Engineer: A tyrosine on a strand of the target, a DUF3168 domain-containing protein from Eubacteriales, stands out in a site that also spans helices and loops. We begin with a 93-residue minibinder.

Target sequence: MLSVWNKVNKRMMQKLKTDPDAPYPKLYLTSTDLSGAPTQLPCLYIKSLGEPTTGRDFQNTQCYITSTIELHAYSAASPNGSQTEARKIMDAAGDVMLGMGYELIAGPYPDNREYFRIIARFRRIVGDGDEL

Starting binder: SLSAYSKEELASFYSSLLDLLEEAMNLEDKELSESLNNFINYVAAGKEEFTEKDSPLPEIYELHKELVEHPSEETQKSAYERIKARVEAKKNQ

Co-folded model of the target and the binder:
Amino acid sequence: MLSVWNKVNKRMMQKLKTDPDAPYPKLYLTSTDLSGAPTQLPCLYIKSLGEPTTGRDFQNTQCYITSTIELHAYSAASPNGSQTEARKIMDAAGDVMLGMGYELIAGPYPDNREYFRIIARFRRIVGDGDEL
Amino acid sequence: SLSAYSKEELASFYSSLLDLLEEAMNLEDKELSESLNNFINYVAAGKEEFTEKDSPLPEIYELHKELVEHPSEETQKSAYERIKARVEAKKNQ
Repeated sequence: MLSVWNKVNKRMMQKLKTDPDAPYPKLYLTSTDLSGAPTQLPCLYIKSLGEPTTGRDFQNTQCYITSTIELHAYSAASPNGSQTEARKIMDAAGDVMLGMGYELIAGPYPDNREYFRIIARFRRIVGDGDEL
Repeated sequence: SLSAYSKEELASFYSSLLDLLEEAMNLEDKELSESLNNFINYVAAGKEEFTEKDSPLPEIYELHKELVEHPSEETQKSAYERIKARVEAKKNQ
């Protein structure tokens, strides 16, 4: 089975936190089920909405999936965070997704609560041999 | 101290731990998944304090303590192998 969201997690960790020039080394990255408000801020939640097979295993040699990733960028309420911080995190994370060949299909939308949140969705069709 | 590790050592370590996190999530082991996610984030941020408040799993916060107090490639490998053993035990249930 293809698993591209782990590759997304690795690239996000690298580009946002661990590379020498990474802009957000203290950003909390999570791909686990975030059923409530994040416990650590600022946060990027990388949610896979699914990797359904496109269904050509017998006929065309390869299995393809459609990978849909929803990103949630969070920043704390003022004065510890800002809408601008959440947007800048989303811009950086979105650039990582675009660099991995994903297409923005929804958002970025603000969805603020007691904290600032930006949400966007990205999609790509990925084959077994595709590099991300 | 976590600063004793090279960036290359840490990058390889994070990559291998993210593979184990994916396995834990596929097994629906929420407790291990949350603990691993916190562990990876704390190591990546250079945070040297990680306790039972950050993970209910003793093996996870003990491994973090070992990484901080006894920095070495062997300590990283030991941590990886012990988490992998936990995942493999779950698969056999």

Analyst: That tyrosine is the target's Y28. The binder's second helix lies against its strand, while the first meets the target's N6, K10 and T18. Every structure and binding outcome here is computed by a prediction model, not measured.

Engineer: What does N to E at position 41, in the binder's second helix, do?

Analyst: Predicted affinity decreases sharply. The binder's N41 rests against the target's Y28 and L29 and hydrogen bonds to the L29 backbone. Glutamate, longer and charged, may not reproduce that fit, and no reliable pose emerges.

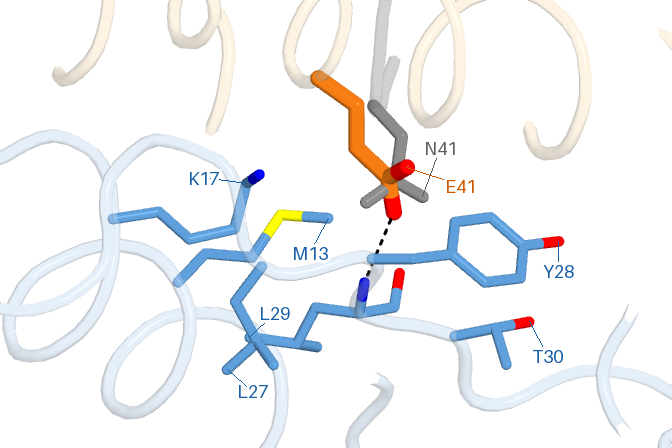
N to E at position 41 near the target's Y28 and L29, with the old side chain gray, the new one orange and target residues blue. These views use one predicted model apiece and draw its polar contacts as dashes; the text follows the consensus of the predictions, so the two can differ.

Engineer: And D to Y at position 19, in the first helix?

Analyst: It brings a large decrease in predicted affinity. D19 forms a salt bridge with the target's K10 and a hydrogen bond with its N6. An uncharged ring cannot keep the bridge, which may explain the uncertain placement.

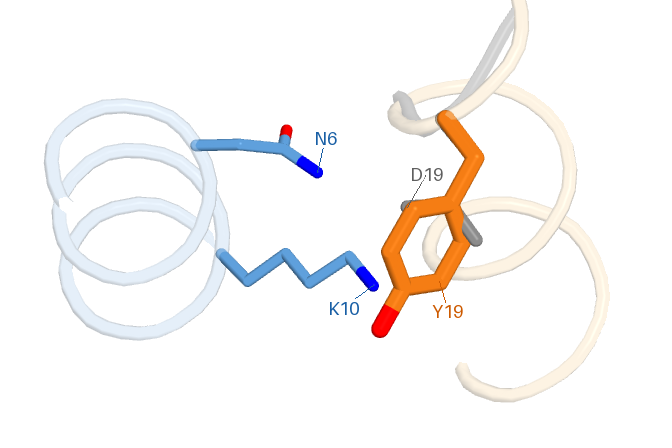
D to Y at position 19, with the target's N6 and K10.

Engineer: What about N to F at position 41?

Analyst: Predicted affinity decreases steeply, with no dependable pose. Phenylalanine could in principle stack on the target's Y28, but its ring cannot hydrogen bond to the L29 backbone.

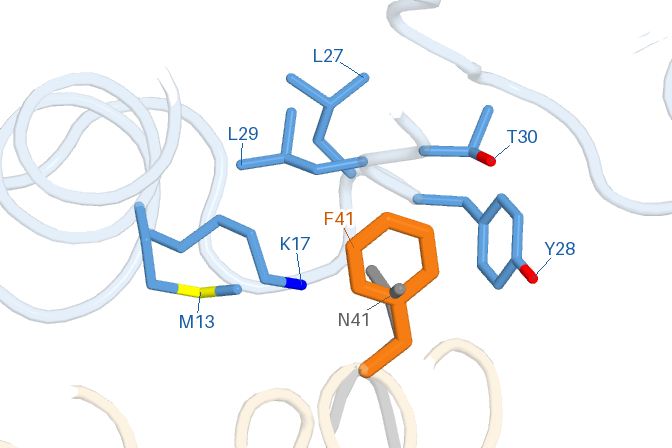
N to F at position 41, with the target's Y28, L29 and T30.

Engineer: How does E to R at position 22, in the first helix, fare?

Analyst: Predicted affinity decreases greatly. E22 hydrogen bonds to the target's S3 and N6. Arginine puts a positive charge near the target's K7 and K10, a plausible reason the binder finds no settled position.

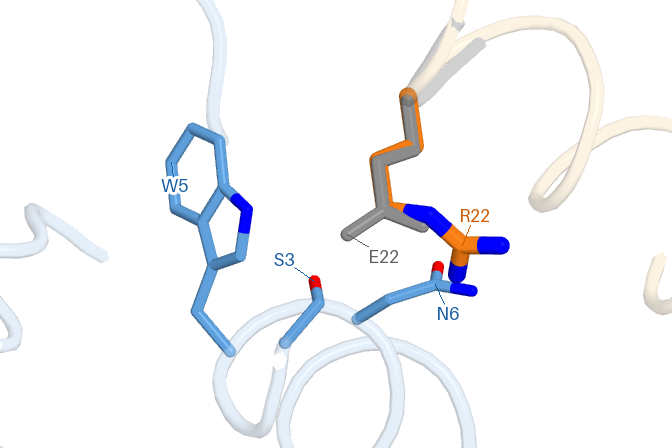
E to R at position 22, with the target's S3, W5 and N6.

Engineer: Suppose we take N to A at position 41?

Analyst: The decrease in predicted affinity is large, and the pose is unreliable. Alanine removes the amide without adding bulk, so crowding alone is unlikely to explain this position's sensitivity.

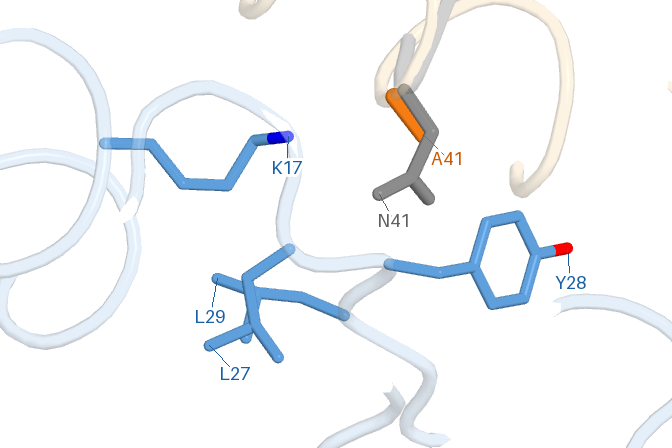
N to A at position 41, with the target's L27, Y28 and L29.

Engineer: What comes of Y to H at position 14, in the first helix?

Analyst: Predicted affinity decreases heavily. Y14 leans on the target's T18. Histidine may be too polar for that contact, though the variant gives no trustworthy pose to check.

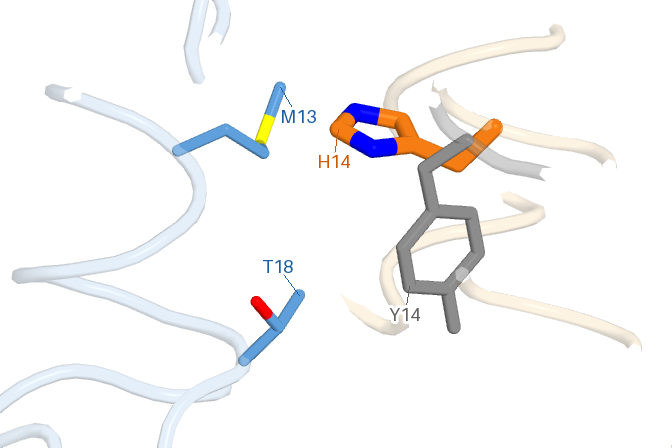
Y to H at position 14, with the target's M13 and T18.

Engineer: And N to W at position 41?

Analyst: Predicted affinity decreases sharply, leaving the placement in doubt. Tryptophan can donate a hydrogen bond, but its large ring probably cannot approach the target's L29 backbone as asparagine does. The starting binder remains the best design so far.

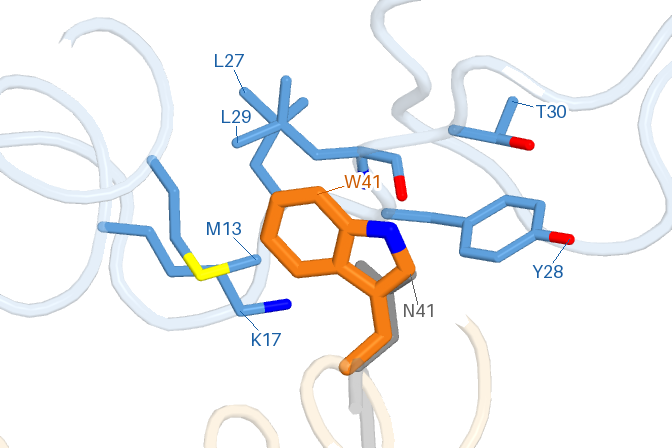
N to W at position 41, with the target's K17, Y28 and L29.

Engineer: What happens with L to N at position 18, in the first helix?

Analyst: Predicted affinity increases, making this the best design so far. Leucine lay against the target's K10, whereas asparagine touches its M13 and hydrogen bonds to its T18. The pose shifts, and the binder's E22 gains a salt bridge to K7, packing on K10 and a backbone hydrogen bond with N6. Hydrogen bonds from the binder's S15, D19 and E22 to the target's K10, N6 and S3, respectively, disappear. The benefit may come from the whole rearrangement.

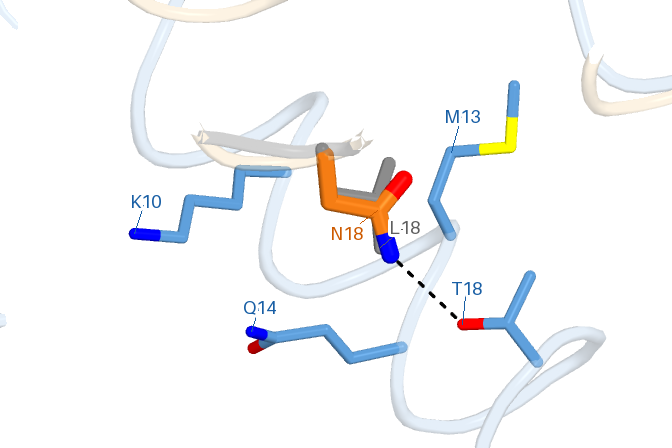
L to N at position 18, with the target's K10, M13 and T18.

Engineer: With N18 in place, what about I to R at position 40, in the second helix?

Analyst: Predicted affinity decreases steeply, and no convincing pose remains. I40 sits against the target's M13, a nonpolar pairing that a charged side chain probably disrupts.

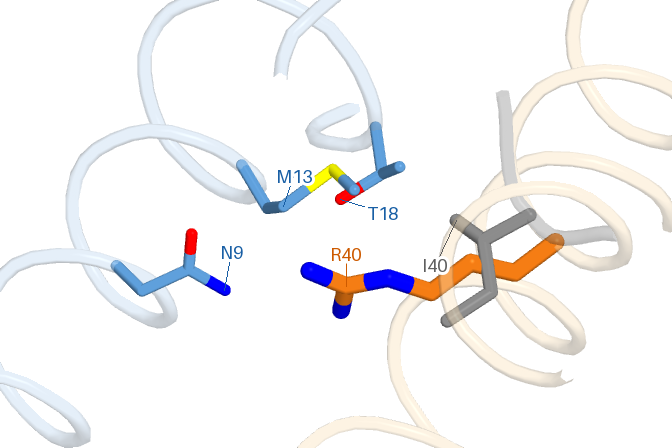
I to R at position 40, with the target's N9, M13 and T18.

Engineer: And N to D at position 41?

Analyst: There is a large decrease in predicted affinity and no reliable pose. N41 now also touches the target's K17. Aspartate has nearly the same shape, but is charged and lacks the amide's hydrogen bond donor. Together, the mutations here suggest that both size and amide chemistry matter.

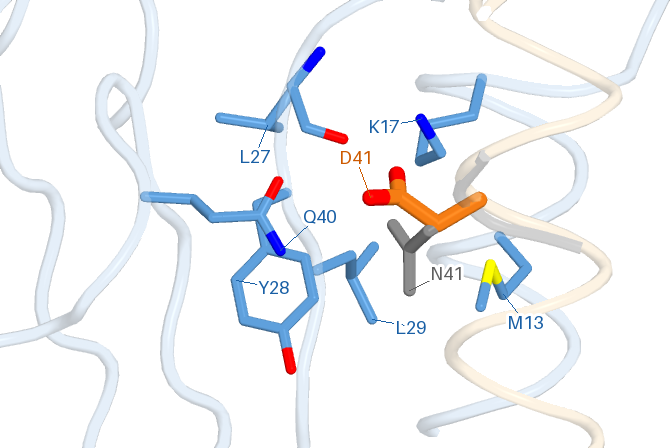
N to D at position 41, with the target's K17, Y28 and L29.

Engineer: What does E to A at position 22 do?

Analyst: Predicted affinity decreases greatly, and the placement becomes uncertain. E22 now forms salt bridges with the target's K7 and K10, which alanine cannot make. Like the arginine variant, this suggests a need for an acidic side chain.

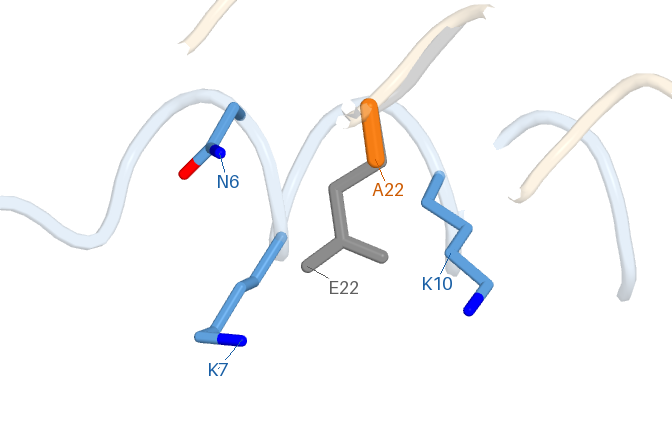
E to A at position 22, with the target's N6, K7 and K10.

Engineer: How about Y to D at position 42, in the second helix?

Analyst: Predicted affinity is essentially unchanged, so Y42 stays. Tyrosine packs against and hydrogen bonds to the target's Q40, which aspartate only grazes. The binder's E22 also loses its backbone hydrogen bond with the target's N6. These contacts appear dispensable.

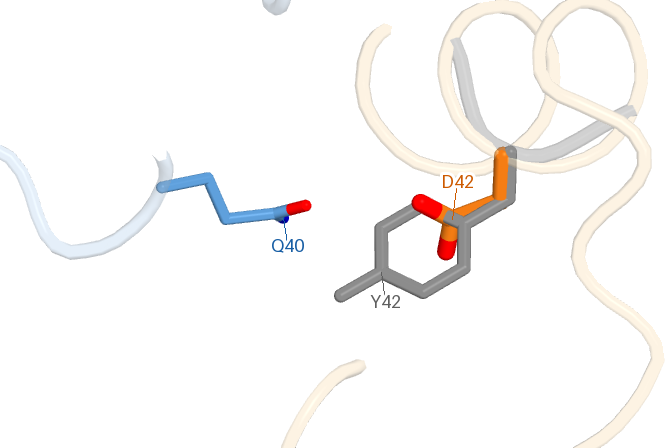
Y to D at position 42, with the target's Q40.

Engineer: What follows from Y to L at position 14?

Analyst: Predicted affinity increases, and this becomes the best design so far. Leucine keeps the contact with the target's T18. The binder's N18 trades its hydrogen bond to T18 for one to the K10 backbone and packs against K10, while the E22 backbone bond to the target's N6 is lost. Nonpolar packing may suit position 14, although histidine was tried in an earlier background.

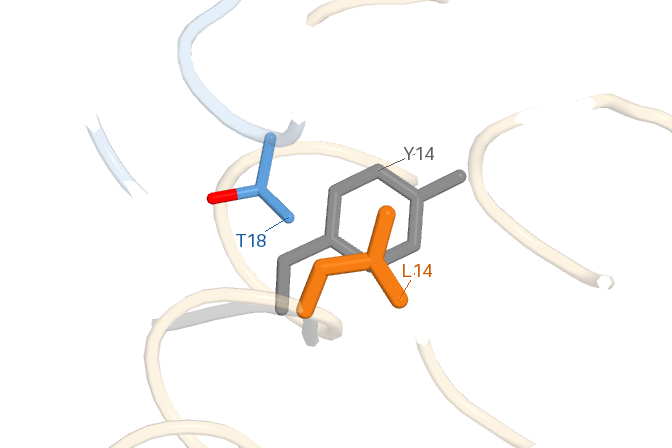
Y to L at position 14, with the target's T18.

Engineer: Building on N18 and L14, what about N to M at position 38, in the second helix?

Analyst: Predicted affinity holds about level, and the mutation is not kept. N38 hydrogen bonds to the target's Y28, which methionine merely brushes. The binder's Y42 now rests on Y28, perhaps compensating, and its N18 switches its hydrogen bond back from K10 to T18.

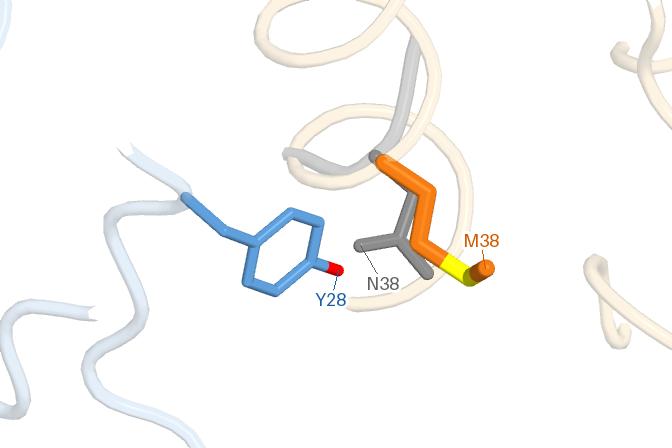
N to M at position 38, with the target's Y28.

Engineer: And A to L at position 44, further along that helix?

Analyst: Predicted affinity decreases heavily, with no credible pose. A44 fits against the target's K17, and there may be no room for a larger side chain.

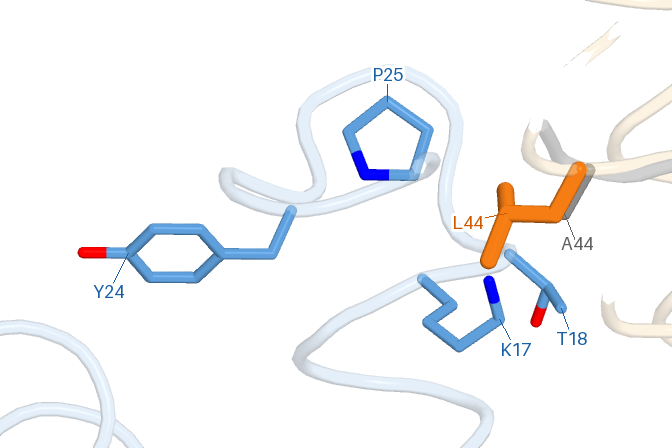
A to L at position 44, with the target's K17, T18 and P25.

Engineer: What does D to P at position 54, in a binder loop, change?

Analyst: Predicted affinity stays about the same, so D54 is retained. Neither residue makes lasting contact with the target.

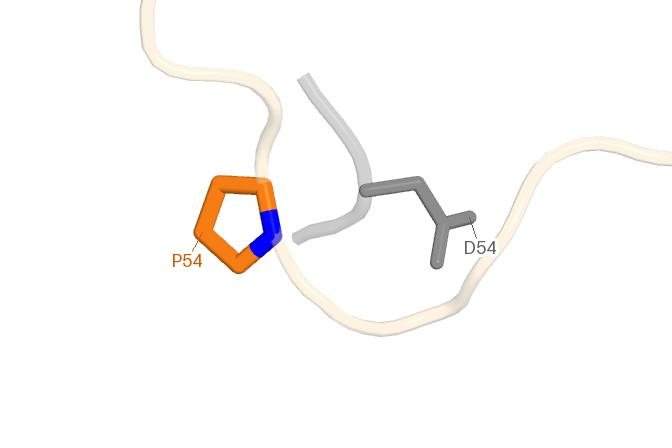
D to P at position 54, with no target residue near enough to draw.

Engineer: What about N to G at position 26, in the first helix?

Analyst: Predicted affinity increases, and the mutation is kept. N26 hydrogen bonds to the target's N6, which glycine hardly reaches. The binder's E22 regains its backbone bond with N6, and its N18 leaves K10 to hydrogen bond with T18. Removing the side chain may let the helix settle better, but the contacts alone do not explain the gain.

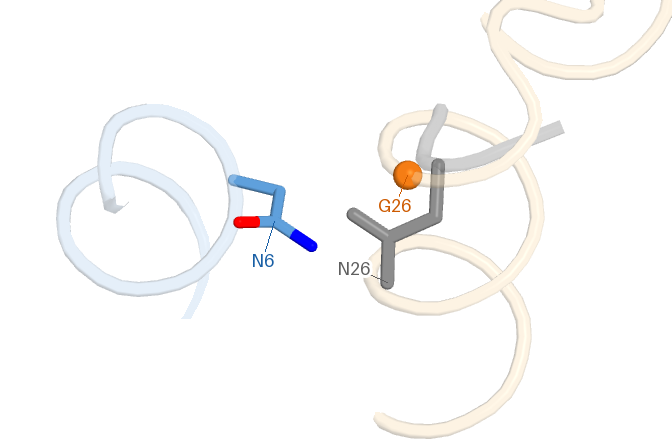
N to G at position 26, with the target's N6.

Engineer: Which design is best overall?

Analyst: The one combining L to N at position 18, Y to L at position 14 and N to G at position 26. Its predicted affinity is far above the start's, and its interface is modelled with confidence.

Final binder: SLSAYSKEELASFLSSLNDLLEEAMGLEDKELSESLNNFINYVAAGKEEFTEKDSPLPEIYELHKELVEHPSEETQKSAYERIKARVEAKKNQ

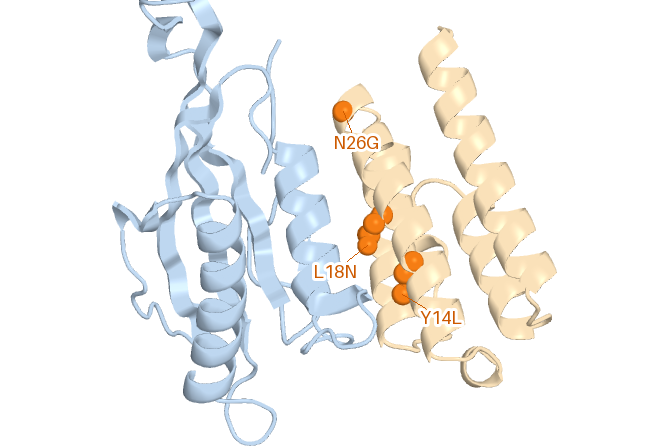
The final complex, with the target pale blue, the binder pale orange and side chains that differ from the start as orange spheres.

Engineer: So what does this target want from a binder?

Analyst: On the binder's first helix, the predictions favor acidic residues at 19 and 22, facing the target's K10 and K7. They favor leucine at 14 against T18, asparagine at 18 beside M13 and T18, and glycine over asparagine at 26.

On the second helix, they favor asparagine at 41, reaching the target's K17, Y28 and L29 backbone, a nonpolar residue at 40 against M13, and a small one at 44. Binder positions 38, 42 and 54 tolerate the mutations tried. The predictions argue against replacing N41, removing either acidic charge, or introducing histidine at 14, arginine at 40 or bulk at 44.